The target is an arginine transporter from Alphaproteobacteria. The site is mostly helical, with a loop alongside.

Target sequence: MKTFAFAAALAVFSVPVIEAHAGPIESACLRSDRPGASRGLCGCIQNAADLTLTRGDQKQAARFFRDPHEAQEVRQSDRRRDAAFWERYRRFGATAEAFCS

Starting nanobody: QVQLVETGGGLVQPGGSLRLSCTASGFTFSSVYSYWVRQAPGKGLEWLSGISERSGSTSYARSVKGRFTISRDNAKNTLYLQMNSLQPDDTAVYFCVKDSLLLPGLDYFDYWGQGTQVTVSS

Predicted complex (target, then binder):
Amino acid sequence: MKTFAFAAALAVFSVPVIEAHAGPIESACLRSDRPGASRGLCGCIQNAADLTLTRGDQKQAARFFRDPHEAQEVRQSDRRRDAAFWERYRRFGATAEAFCS
Amino acid sequence: QVQLVETGGGLVQPGGSLRLSCTASGFTFSSVYSYWVRQAPGKGLEWLSGISERSGSTSYARSVKGRFTISRDNAKNTLYLQMNSLQPDDTAVYFCVKDSLLLPGLDYFDYWGQGTQVTVSS
Repeated sequence: MKTFAFAAALAVFSVPVIEAHAGPIESACLRSDRPGASRGLCGCIQNAADLTLTRGDQKQAARFFRDPHEAQEVRQSDRRRDAAFWERYRRFGATAEAFCS
Repeated sequence: QVQLVETGGGLVQPGGSLRLSCTASGFTFSSVYSYWVRQAPGKGLEWLSGISERSGSTSYARSVKGRFTISRDNAKNTLYLQMNSLQPDDTAVYFCVKDSLLLPGLDYFDYWGQGTQVTVSS
């Protein structure tokens, strides 16, 4: 009793797609209602984030573009981790101001 | 001259409602993100709510979400805060604040209104 199924491995002809991905800050900036949100400005802000923030920091900061209230929660937090993040976020802001304004 | 003037505060019983207004002049109000903040007696500033330039995005502090509603009328250069279900710990001076344009929460607030007192007491 041996039945061979036909070669189902040839049923999927996938072409690899290489996609460029905007970083998390650039993506959040472009989706925002902020004045001047453009590919140029948001890309420049992403570059400042790459210089000053870790990848995890960038994911947290990206949420602030969608919900600015989270920034105030972090700014007002008593936790040492949040205070340390806020200092890096301030430096990110200063860097973006220097290079992107 | 840049000016922000808050009105609409007063004394209200617990469970009551107030509507605050902030009238802006001396700048293009429709071009700035705007906030409401408050300061209770003996406390630091508490951020309450923000609204984008064209009202496409709003956000709220946990302490007020579901009770307070921010809105704006760009034709009248006016920011509003509708406050419902007021409680004694909502007692504070309320301020409107204009944003600078760079990044959320990093605003160097150059201008504040004088504030309007809200007192919630029976």

Structures and outcomes here are all computed predictions, with no experiment behind them. Numbering is sequential along each chain, and residues are the binder's unless marked as the target's. Each round changes the parent sequence, the best design so far.

## Round 1

Problem: R54 grazes target D33, and S57 target R66. P104 rests against target F64, F65 and P68, with a backbone hydrogen bond to target Y89. Will R54Y, S57Y and P104E let the binder engage more strongly?

Solution: No, less strongly, the prediction says. No reliable pose emerges; glutamate may be costly to bury among aromatic rings.

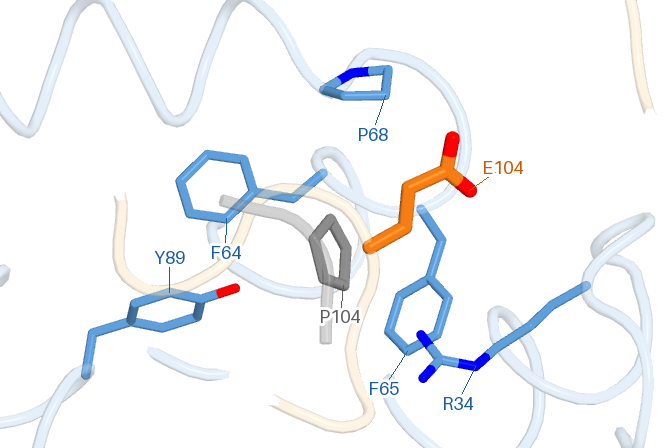
P104E, old side chain gray and new orange, with target F64, F65 and Y89 in blue. Only one of the repeated predictions is pictured each time, with dashes for its possible hydrogen bonds; the text follows the consensus of the predictions, so the two can differ.

## Round 2

Problem: L106 lies against target Y89, while R54 and S57 skim the target. Is the binder worse after R54Y, S57H and L106V?

Solution: Yes, it is predicted to bind worse. Its placement is uncertain, so contacts cannot explain why.

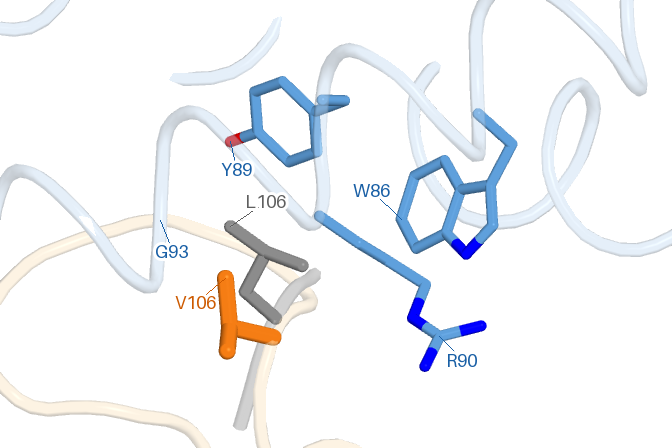
L106V with target W86, Y89 and R90.

## Round 3

Problem: T28 has no lasting contact, S31 brushes target P35, and D99 just reaches target R34. What's the likely effect of T28S, S31D and D99E?

Solution: A predicted gain, and all three carry forward. E99 forms a salt bridge with target R34, plausibly through glutamate's longer reach. The binder also shifts, bringing Y33 against target H69 and Q72, so credit cannot go to one change.

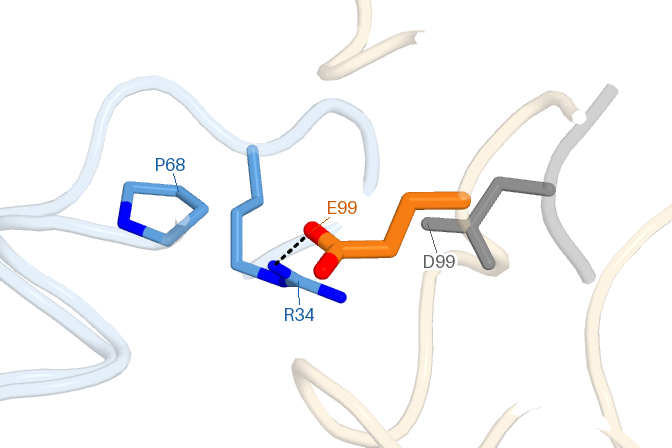
D99E with target R34 and P68.

## Round 4

Problem: S30 has no stable partner, and E53 grazes target P68. Where do S30G and E53M belong: stronger binder, weaker binder or no change?

Solution: No real change is predicted, and the parent sequence stays. M53 meets target D33 and R34, but L101 loses packing against that arginine, perhaps cancelling any benefit.

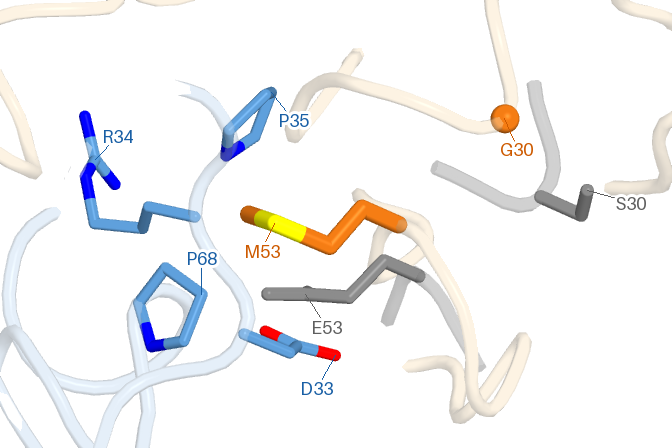
E53M and S30G with target D33, R34 and P68.

## Round 5

Problem: Y33 contacts target P68, H69 and Q72; L103, target F65, F92 and G93; and F109, target G93 and E97. Will Y33Q, L103F and F109H strengthen engagement?

Solution: No, predicted engagement is far weaker. There is no dependable pose, possibly because three packing surfaces change shape together.

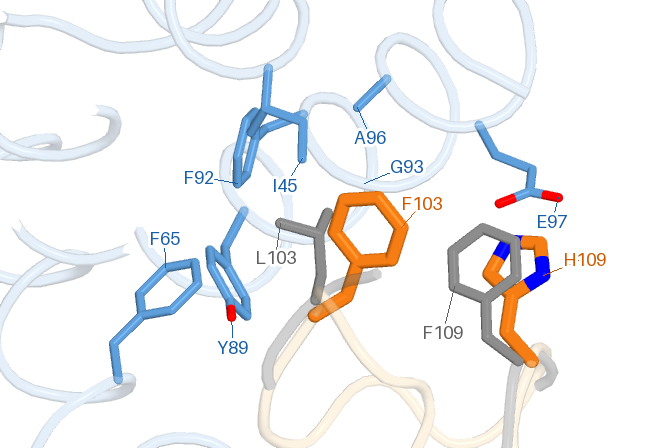
L103F and F109H with target F65, F92 and E97.

## Round 6

Problem: Y33 hydrogen-bonds to target H69, D107 pairs with target R75, and Y108 has no lasting contact. Is the binder worse after Y33Q, D107E and Y108G?

Solution: Yes, far worse as modelled, with its position unresolved. Glutamine can hydrogen-bond but probably cannot replace the ring's broad face.

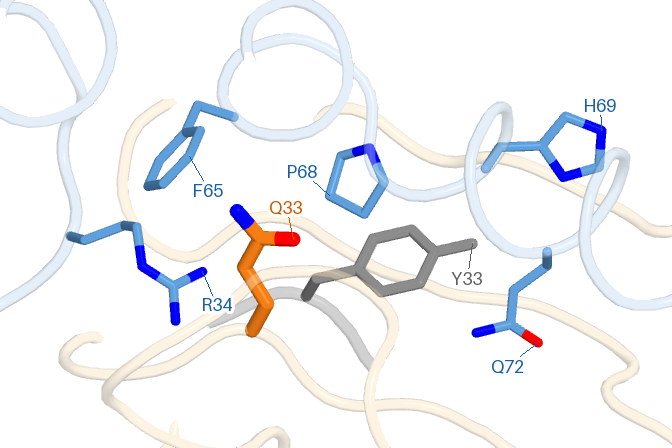
Y33Q with target P68, H69 and Q72.

## Round 7

Problem: Y33 and S59 lean on target H69, which G50 grazes; S59 also hydrogen-bonds to target E73. What should we expect from Y33H, G50T and S59H?

Solution: A large predicted loss, without a reliable pose. Histidine lacks tyrosine's reach, and the other two changes may crowd target H69.

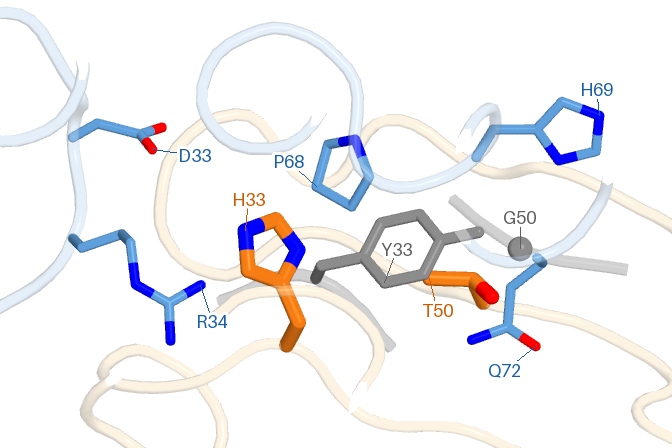
Y33H and G50T with target P68, H69 and Q72.

## Round 8

Problem: E53 skims target P68, and Y108 has no stable partner. Do E53M and Y108E give a stronger binder, a weaker one or no change?

Solution: A far stronger binder by prediction, and both changes are kept. M53 settles against target D33, where removing a negative charge may help. Since E53M brings no gain alongside S30G, its companion change seems to matter, though E108 makes no steady contact to explain this.

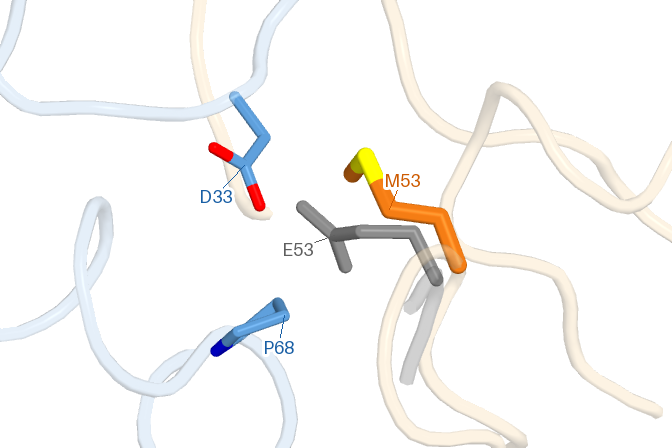
E53M with target D33 and P68.

## Round 9

Problem: Y33 covers target P68, H69 and Q72, while P104 meets target F64 and F65. Will Y33N and P104L tighten binding?

Solution: No, computed binding is much weaker, and the pose is uncertain. Leucine keeps position 104 nonpolar, so the missing tyrosine may be the bigger problem.

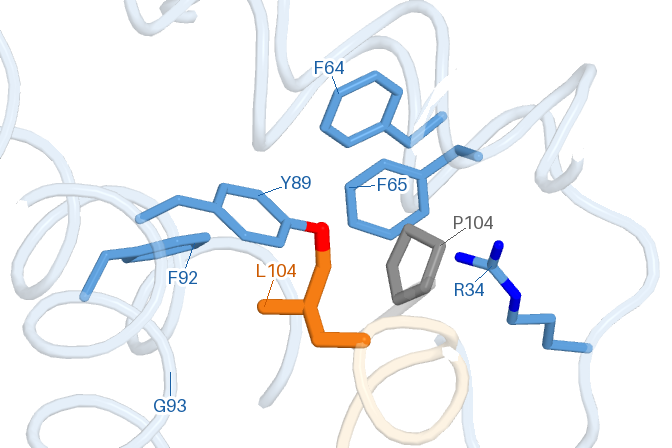
P104L with target F64, F65 and Y89.

## Round 10

Problem: Y33 hydrogen-bonds to target H69, which T58 only brushes. Is the binder worse than the parent sequence after Y33L and T58A?

Solution: Yes, it is predicted to be far worse, and cannot be placed reliably. With T58 so lightly involved, this suggests that hydrophobic bulk alone cannot replace Y33.

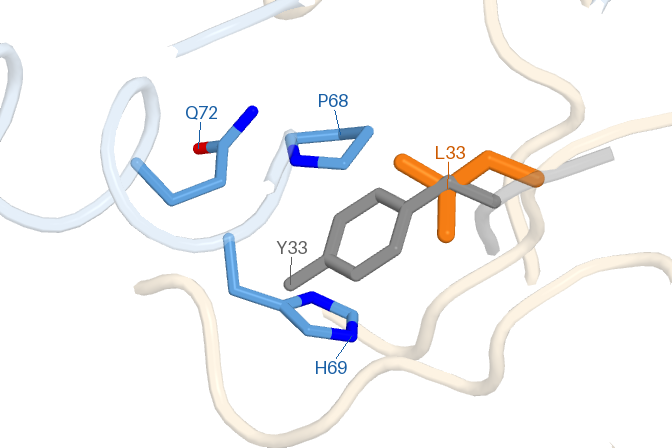
Y33L with target P68, H69 and Q72.

## Round 11

Problem: Y33 and S59 both press against target H69. What's the likely effect of Y33G and S59T?

Solution: A large loss in predicted binding, with no trustworthy pose. S59T adds only a methyl group, whereas Y33G removes a whole side chain, making it the likelier cause.

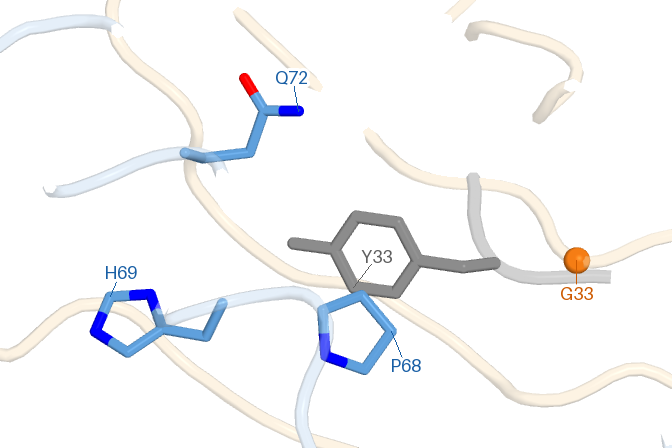
Y33G with target P68, H69 and Q72.

## Round 12

Problem: G50 grazes target H69, and L101 makes a backbone hydrogen bond to target R34. Which bin fits G50Y and L101F: stronger, weaker or unchanged?

Solution: Far weaker, as computed. The complex is unresolved; two added rings may need more room than exists.

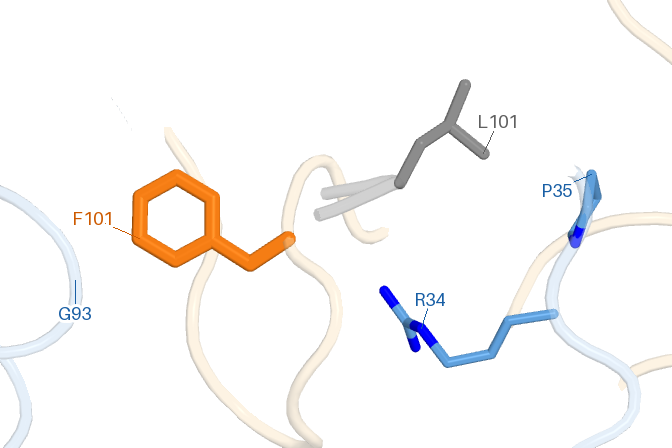
L101F laid onto the earlier design's pose, with target R34 and P35.

## Round 13

Problem: M53 touches target D33, which forms a salt bridge with R54; D107 pairs with target R75. Will M53E, R54G and D107E let the binder engage more strongly?

Solution: No, far less strongly in the prediction. E107 keeps its salt bridge, but E53 and G54 let go of target D33. Adding an acid and removing a base probably suits that aspartate poorly.

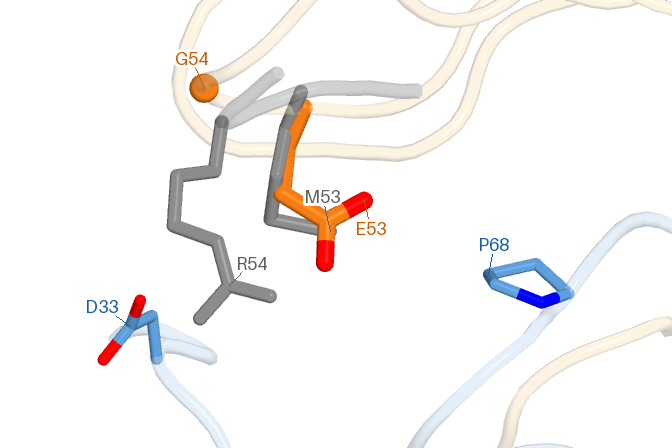
M53E and R54G with target D33 and P68.

## Round 14

Problem: Y35 contacts target Q72 and R75; R54, target D33; and L102, target I45, A96 and E97. Is the binder worse after Y35W, R54Y and L102W?

Solution: Yes, modelled binding is far worse, with no convincing pose. Tyrosine cannot keep the R54 salt bridge, and the tryptophans may overfill the interface.

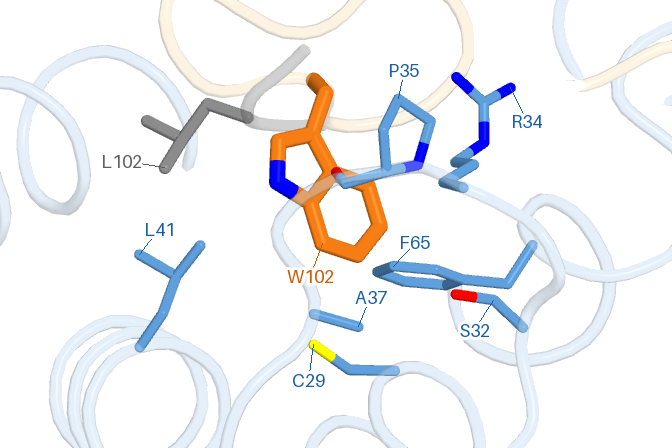
L102W with target R34, L41 and F65.

## Round 15

Problem: R54 pairs with target D33, and S57 hydrogen-bonds to target H69. What's the likely result of R54K and S57Y?

Solution: A large predicted loss. K54 merely brushes target D33, and Y57 trades its hydrogen bonds for a glancing contact with target D67. Lysine may not reproduce arginine's geometry, and tyrosine may be too large for serine's place.

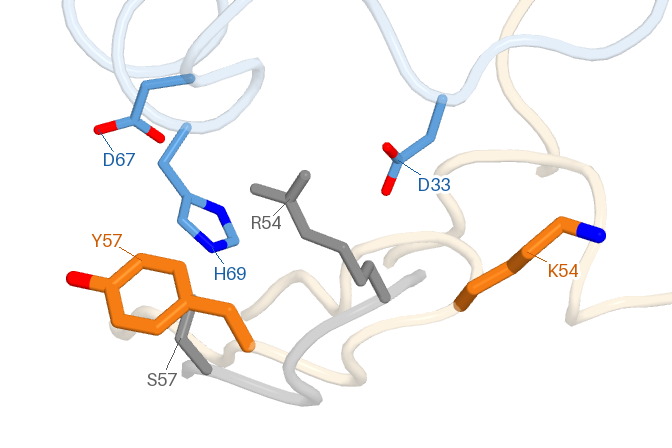
S57Y and R54K with target D33, D67 and H69.

## Round 16

Problem: P104 meets target F64 and F65 and has a backbone hydrogen bond to target Y89; G105 has one to target Q72. How would you sort P104V with G105I: stronger, weaker or unchanged?

Solution: Stronger by prediction, and both join the parent sequence. In a shifted pose, V104 lies against target Y89 and F92, while I105 contacts target P68 and A71 and takes over the bond to target Y89. Together, the branched side chains probably fill this nonpolar surface better.

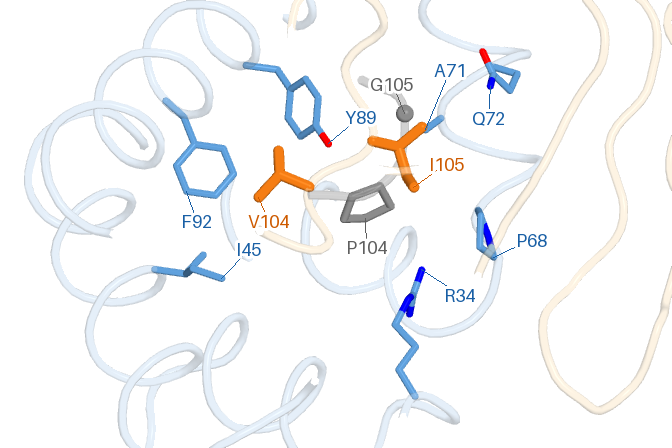
P104V and G105I with target P68, A71, Y89 and F92.

## Round 17

Problem: S59 touches target H69, and L103 nestles among target R34, A37, L41 and F65. Will S59L and L103Q strengthen the hold?

Solution: No, the predicted hold is far weaker and the pose doubtful. A polar amide probably suits this largely oily pocket poorly, though L59 could also crowd target H69.

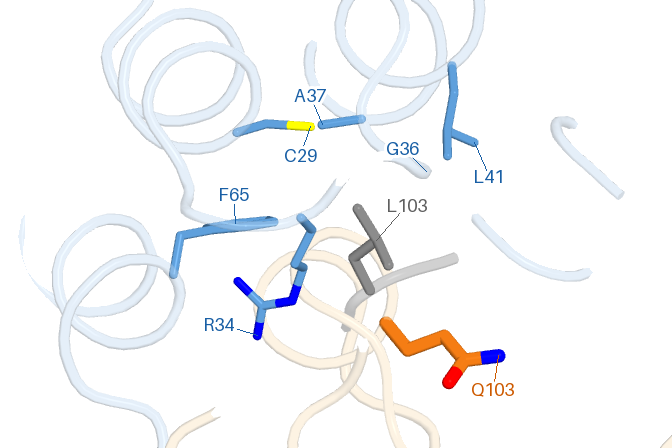
L103Q laid onto the earlier design's pose, with target A37, L41 and F65.

## Round 18

Problem: S55 skims target D33, and I105 sits against target P68 and A71. Is the binder worse after S55R and I105D?

Solution: Yes, far worse as computed. R55 gains no firm contact, D105 only grazes its neighbours, and V104 loses its packing with target Y89. Charge on a nonpolar patch is the likely cost.

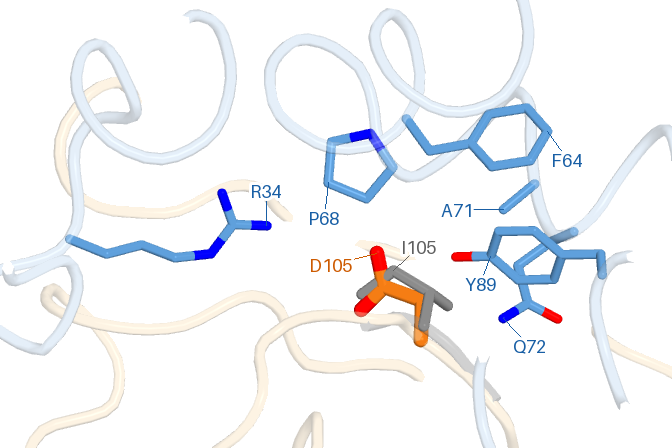
I105D with target P68, A71 and Y89.

## Round 19

Problem: Y33 and I105 both touch target P68, while L106 contacts target W86, Y89, R90 and G93. What's the likely effect of Y33M, I105G and L106D?

Solution: A large loss in modelled binding, with no reliable pose. Losing an aromatic ring and two aliphatic side chains probably strips away too much packing.

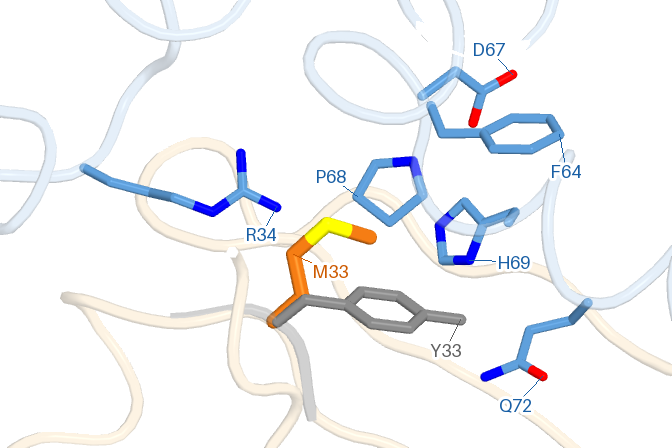
Y33M laid onto the earlier design's pose, with target P68, H69 and Q72.

## The resulting design

The best design comes from round 16 and is predicted to bind far better than the start. It carries T28S, S31D, E53M, D99E, P104V, G105I and Y108E.

Final sequence: QVQLVETGGGLVQPGGSLRLSCTASGFSFSDVYSYWVRQAPGKGLEWLSGISMRSGSTSYARSVKGRFTISRDNAKNTLYLQMNSLQPDDTAVYFCVKESLLLVILDEFDYWGQGTQVTVSS

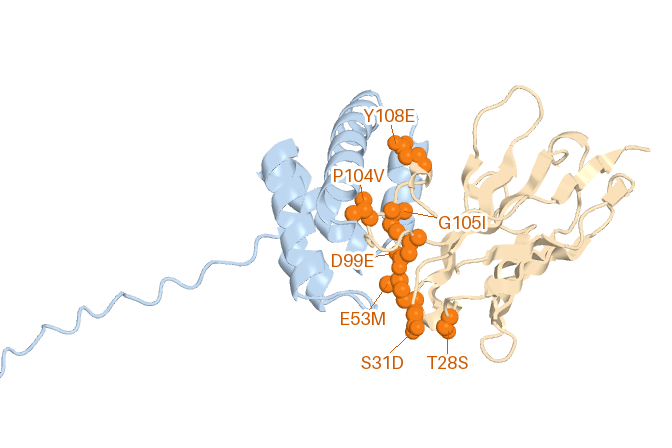
The final complex, target pale blue and binder pale orange, with side chains that differ from the start as orange spheres.

So what does this target want? The predictions favor a nonpolar stretch in CDR3: L102, L103, V104, I105 and L106 spread over target L41, F65, P68, W86, Y89, F92 and A96, with F109 alongside. Around that core they favor acids, with E99, D107 and E108 pairing with target R34, R75 and R90 respectively.

In CDR1 they favor tyrosine at 33, offering both a ring and a hydrogen bond to target H69. Every design replacing it fares far worse, though always with other changes present. In CDR2 they favor M53 and R54 beside target D33, and small residues at 50, 57 and 59 near target H69.

They disfavor charged or polar side chains in the nonpolar stretch, new bulky rings where small residues already fit, and giving up Y33 or R54.